Designing a minibinder against a RelE/ParE family toxin

The target is a type II toxin-antitoxin system toxin of the RelE/ParE family, from Enterobacterales: MVKVVWSKAATKQLVRIDTRYQKAIKNKVGLLTGFPLVDLDIKKLTGTETQYRLRVGDYRILFELSGKEPKILEVQEVKRRQTKTY

The starting design is a 74-residue minibinder: MSLLERLMLRIVEILRRLGYRVRKLEDDMYYRAYFEEGAKFPAVYGYVFLDDGKLYIFIVIDNDFWIIEIEEPQ

Computed backbone of the complex, before any changes:
Amino acid sequence: MVKVVWSKAATKQLVRIDTRYQKAIKNKVGLLTGFPLVDLDIKKLTGTETQYRLRVGDYRILFELSGKEPKILEVQEVKRRQTKTY
Amino acid sequence: MSLLERLMLRIVEILRRLGYRVRKLEDDMYYRAYFEEGAKFPAVYGYVFLDDGKLYIFIVIDNDFWIIEIEEPQ
């Protein structure tokens, strides 16, 4: 089980999003406490050992794992899809 | 003292009265609070910032968060 933490950058991105989508993102990100044993649309990012992308509708949530026990899962970005799917 | 500064001082004061050890980040607009010295996780943390003329307070307790949006009175 991991501890989910929100970065400053992700927080600023989230407040600009319509409240309906904020709720959807909050709910899915809350489920990340069970990472990696979760039924969510997650991919590991190429070229990193610790970064992943969660998809929620048209939004992509970048997160990173760090630490050893318990691990910290930090939400780093919340962005709408513009050029690539992650 | 601005409204933002007063809110930050009040939040820190309340957390300390509840027994948290509160660390200010180098940026005074951000804070994290821990139950014990050396804890790996903050028990409560938050960000207070301005964006597009609105004041936001983002407060996290465990995995639950609140976003408080405040428009300054004229």

The site centres on a target strand, K3 to W6, and the helix after it, which presents K8, T11, K12, L14, V15 and R16. Target K26, T33, P70 and I72 extend this surface, whose nonpolar patches lie among positive charges. The binder meets it mainly with strands and loops. Every structure and binding effect here comes from computation, and however reasonable it looks, none has been measured.

1. What happens with Y56→I, on binder strand 4? Predicted affinity falls. Y56 rests against target V15, whereas the isoleucine variant cannot be placed reliably on the target. The shorter, branched side chain may cover the valine less well. The starting design remains the current lead.

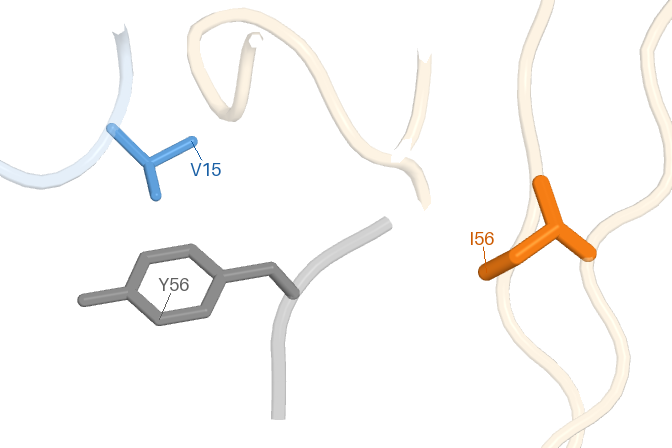
Y56→I near target V15, with the variant overlaid on the earlier pose, the old side chain gray, the new one orange and target residues blue. Each close-up shows one of several predicted models, with close polar atoms joined by dashes; the text counts only contacts that most of the models share.

2. How do Y45→I and Y47→E fare together on binder strand 3? The pair is predicted to be deleterious and is dropped. Y45 lies on target V5 and hydrogen-bonds to the W6 backbone, while Y47 bonds to the backbone of W6 and K8 and presses against S7, K8 and T11. The variant's pose is uncertain. Losing the tyrosines' rings and hydroxyls is a plausible cause, though neither mutation can be singled out.

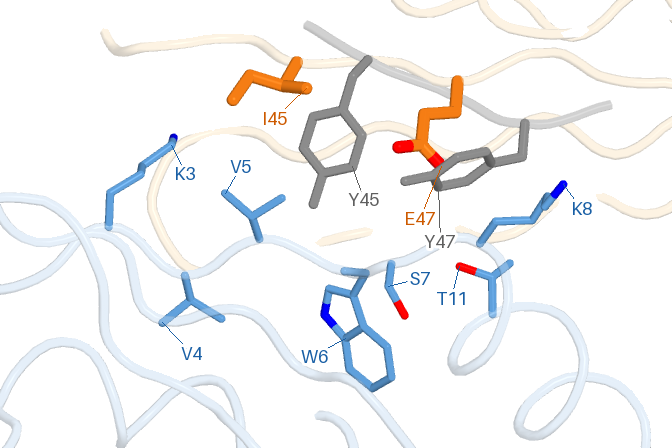
Y45→I and Y47→E, overlaid on the earlier pose, beside target K3 to K8 and T11.

3. What does F41→Y do in a binder loop? Predicted affinity rises sharply, and this variant becomes the current lead. Both rings contact target K3, P70 and I72, and elsewhere binder F58 now reaches target L14. Tyrosine keeps the aromatic surface and adds a hydroxyl that may suit a partly exposed position, but such similar contacts do not explain so large a gain.

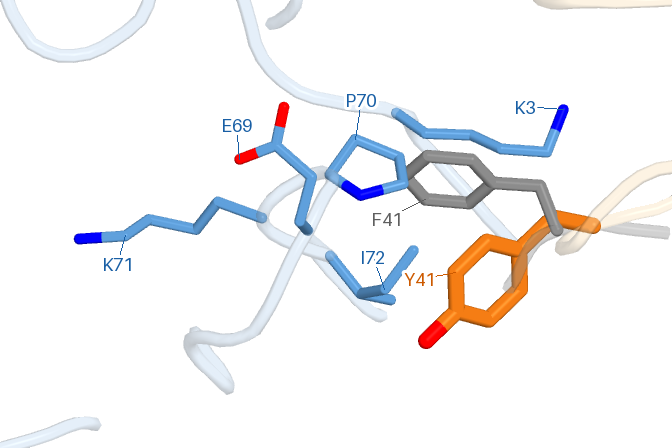
F41→Y among target K3, E69, P70, K71 and I72.

4. Suppose strand 3 takes Y47→K: what follows? The mutation is predicted to be strongly deleterious and is not kept. In the current lead, Y47 bonds to the target W6 backbone and lies along S7, K8 and T11. With lysine, no dependable pose emerges. A flexible chain probably cannot stand in for the flat ring, and its charge may be unwelcome beside target K8.

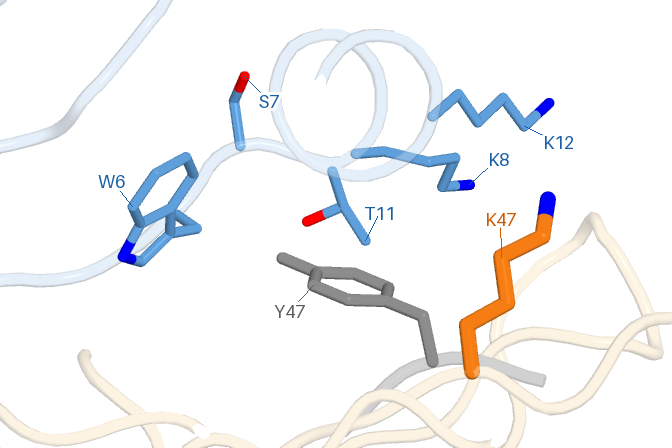
Y47→K beside target W6, S7, K8, T11 and K12.

5. And what of Y47→G at the same position? Predicted affinity falls steeply, so tyrosine stays. Glycine has no side chain to bond with target W6 or cover S7, K8 and T11, and the modelled complex is unreliable. Since an uncharged replacement also does badly, the likely common cause is loss of the tyrosine itself.

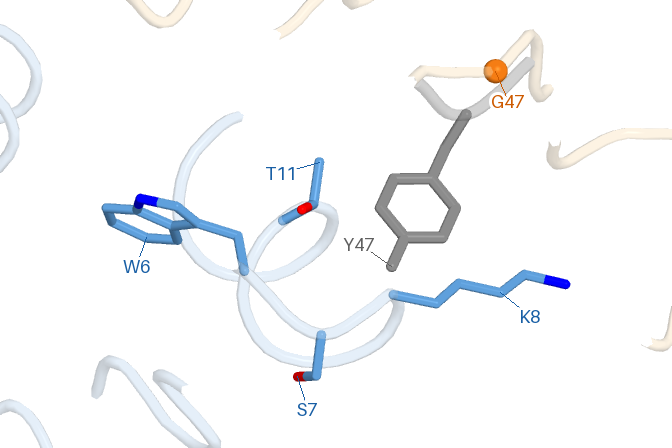
Y47→G beside target W6, S7, K8 and T11.

6. What comes of F65→L with I67→A, both on binder strand 5? A large fall in predicted affinity leaves the current lead in place. L65 retains the contacts with target W6 and K26, including the backbone hydrogen bond to K26, but loses L14. A67 only grazes V15, where isoleucine sits snugly, and binder Y41 loses target I72. The smaller side chains seem to leave the nonpolar patch underfilled, although their separate shares are unknown.

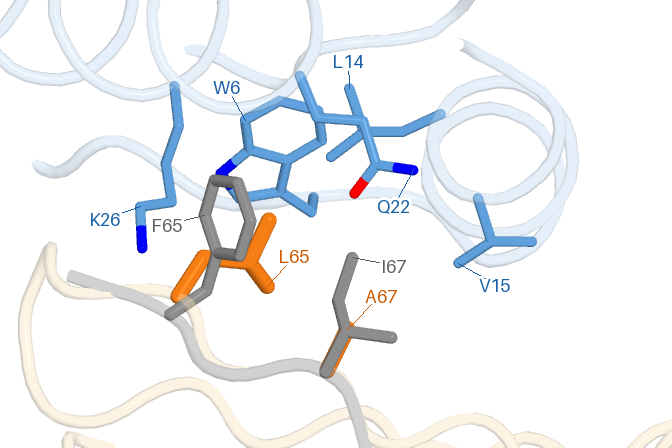
F65→L and I67→A facing target W6, L14, V15, Q22 and K26.

7. How does the binder respond to D62→Q, in the loop before strand 5? This is predicted to be deleterious, and aspartate is retained. D62 just brushes target K3 and V4 in the current lead, and Q62 brushes V4 alone. These faint contacts explain little, though a negative charge near K3, or aspartate's aptitude for turns, might matter.

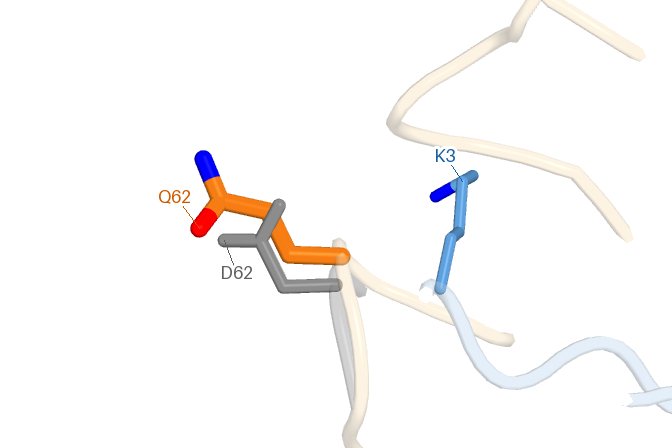
D62→Q near target K3.

8. What does Y56→I do now that the binder carries Y41? Predicted affinity again falls, and the mutation is set aside. This time the isoleucine can be located, and it scarcely reaches target V15, which tyrosine covers. That supports the idea that this strand 4 position needs the ring's reach.

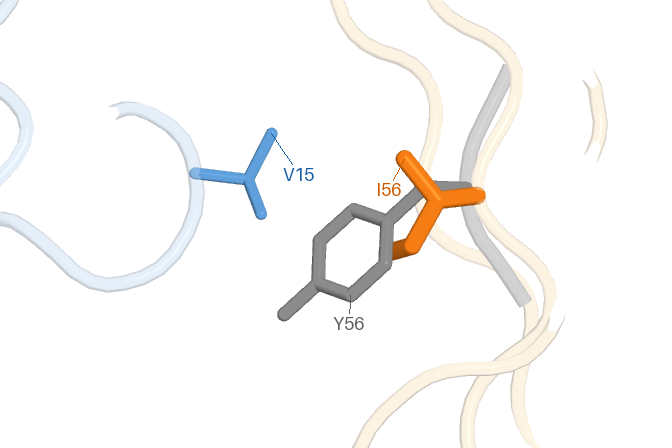
Y56→I opposite target V15.

9. What if strand 5 carries I67→R? The variant is predicted to be markedly deleterious and is discarded. I67 sits against target V15, but with arginine the binder has no well-defined placement. A long, positive side chain is probably a poor partner for a nonpolar spot on an already basic surface.

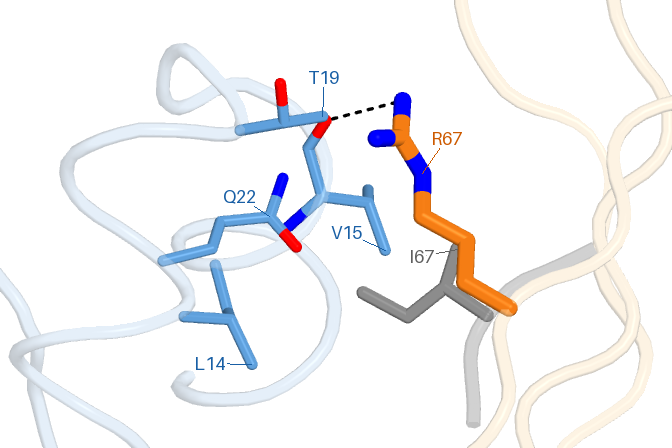
I67→R near target L14, V15, T19 and Q22.

10. Where does Y30→R on strand 2, combined with F65→L, take the design? Predicted affinity falls far below that of the current lead, which stands. There, Y30 lies against target K8 and K12 and hydrogen-bonds to T11 and the K8 backbone, while F65 covers W6, L14 and K26. The variant yields no trustworthy pose. Repulsion between arginine and the lysines could contribute, as could the smaller leucine.

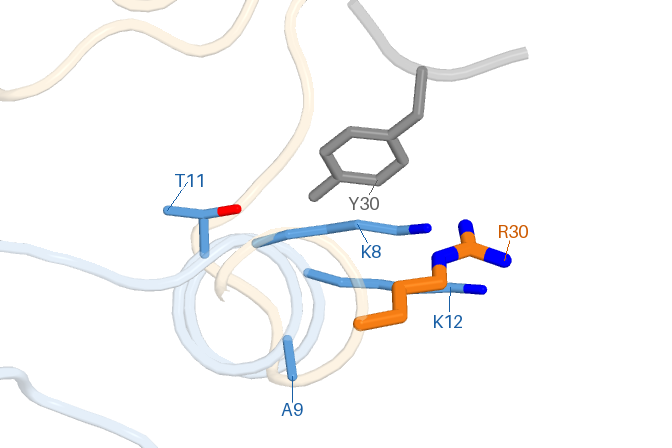
Y30→R, overlaid on the earlier pose, near target K8, A9, T11 and K12.

11. What is the effect of R32→F, also on strand 2? It is predicted to be beneficial and joins Y41 in the current lead. Neither residue makes lasting contact with the target, but the surroundings shift. Binder E26 gains a salt bridge to target K12, and binder M29 settles against K8 and K12 as Y30 stops packing there. Binder P42 loses a backbone hydrogen bond to target K3. The benefit appears indirect, perhaps arising from a steadier strand or less positive charge.

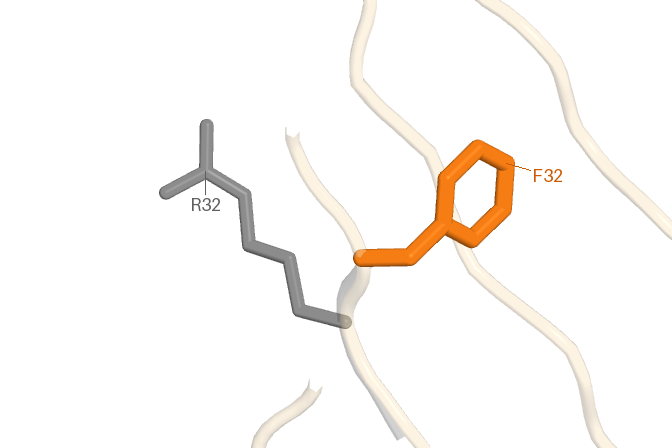
R32→F, with no target residue close enough to be drawn.

12. How about Y47→Q together with D51→E, on strand 3? Predicted affinity falls heavily, and neither is carried forward. In the current lead, Y47 bonds to the backbone of target W6 and K8, and D51 forms a salt bridge with R16. The variant's position is too uncertain to assign contacts. Earlier variants make the missing tyrosine the likelier cause, but D51→E is not tested alone.

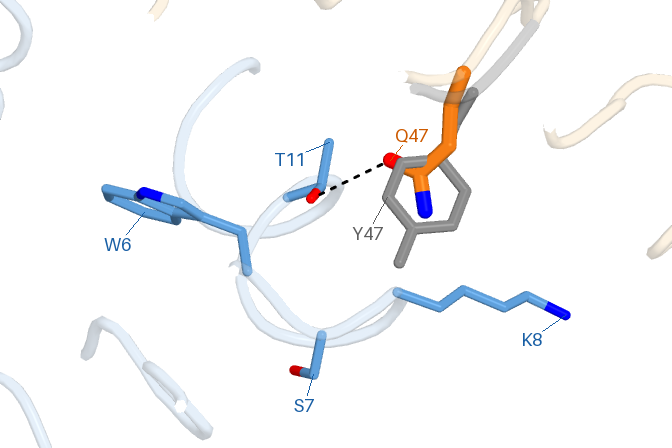
Y47→Q beside target W6, S7, K8 and T11.

13. What results from M29→L on strand 2 and K40→E in a binder loop? The combination is predicted to be neutral, so the current lead is unchanged. Leucine lies against target K8 and K12 as methionine does, suggesting that either suits the lysines' hydrocarbon stems. Position 40 has no persistent target contact with either charge, and binder E26 picks up a contact with K8.

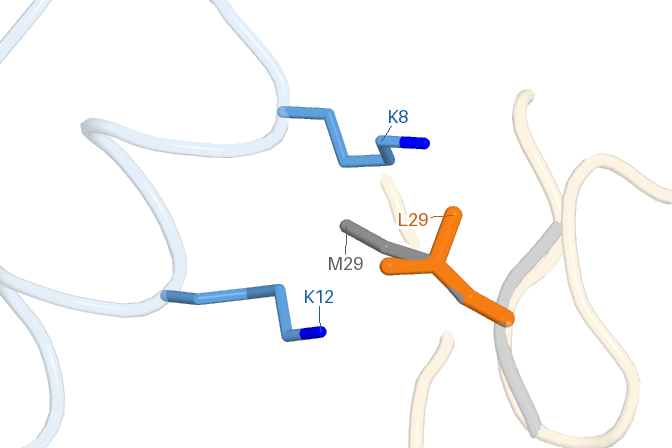
M29→L against target K8 and K12.

14. What do F58→G on strand 4 and D64→T on strand 5 bring? Together they are predicted to be deleterious and are left behind. F58 covers target W6, T11 and L14, and D64 pairs with K26, but neither replacement keeps a stable contact. Binder F65 gains target T11, while binder N63 loses its hydrogen bond to the V4 backbone. Lost packing, the lost salt bridge or both may be responsible.

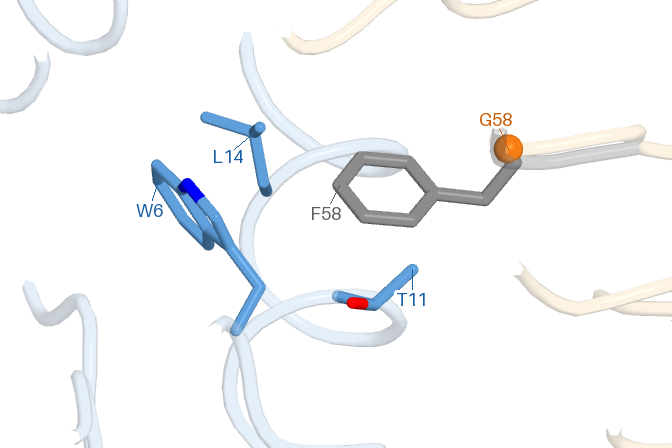
F58→G facing target W6, T11 and L14.

15. What happens when strand 1 takes L25→E? Predicted affinity is essentially unchanged, and the current lead stays. Leucine's packing against target K8 gives way to a salt bridge, while binder Y47 loses its bond to the target W6 backbone. The changes may offset each other, and exposed salt bridges often add little because water competes for both charges.

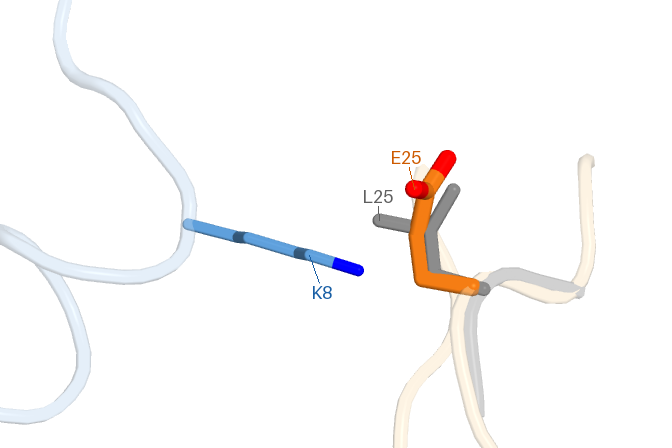
L25→E beside target K8.

16. And if L25→E comes with V60→G, on strand 4? Predicted affinity rises, making this variant the current lead. E25 now rests against target K8, as leucine does, and also forms the salt bridge. Position 60 has no sustained target contact before or after. Since L25→E alone is predicted to be neutral, glycine appears to help in this setting, perhaps by letting the sheet adjust. Its effect without E25 is unknown.

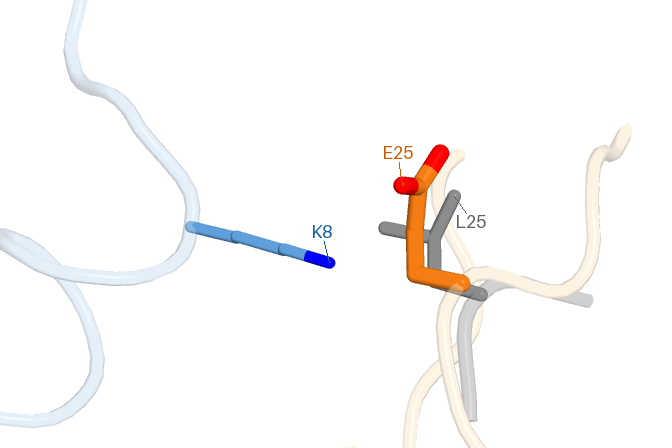
L25→E, in the variant that also carries V60→G, beside target K8.

The best design overall carries L25→E, R32→F, F41→Y and V60→G. Its predicted affinity is far above that of the start, and its interface is modelled with confidence: MSLLERLMLRIVEILRRLGYRVRKEEDDMYYFAYFEEGAKYPAVYGYVFLDDGKLYIFIGIDNDFWIIEIEEPQ

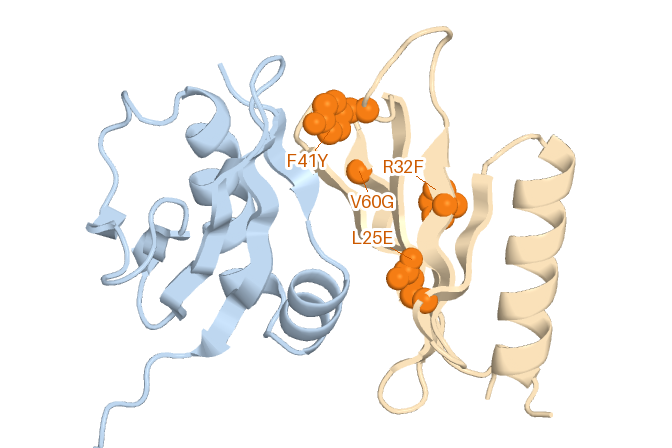
The final complex, with the target pale blue, the binder pale orange and the side chains that differ from the start as orange spheres.

What, then, does this target want from a binder? The predictions favor a broad aromatic face against its strand and helix. Binder Y47 is the clearest case, with a ring for packing and a hydroxyl for the target backbone, and every variant replacing it has lower predicted affinity. Binder Y45, F49, Y56, F58, F65 and I67 cover target V5, W6, T11, L14 and V15, while tyrosine is preferred to phenylalanine at binder position 41.

Around that face, the favored design sets acids against the target's bases: E25 and E26 by K8, E26 also by K12, D51 by R16 and D64 by K26. Binder position 29 appears to accept methionine or leucine, and F32 and G60, the latter alongside E25, seem to help without steady target contact. The predictions argue against shrinking the large interface side chains, putting positive charge at binder positions 47 or 67, or counting on a new salt bridge alone.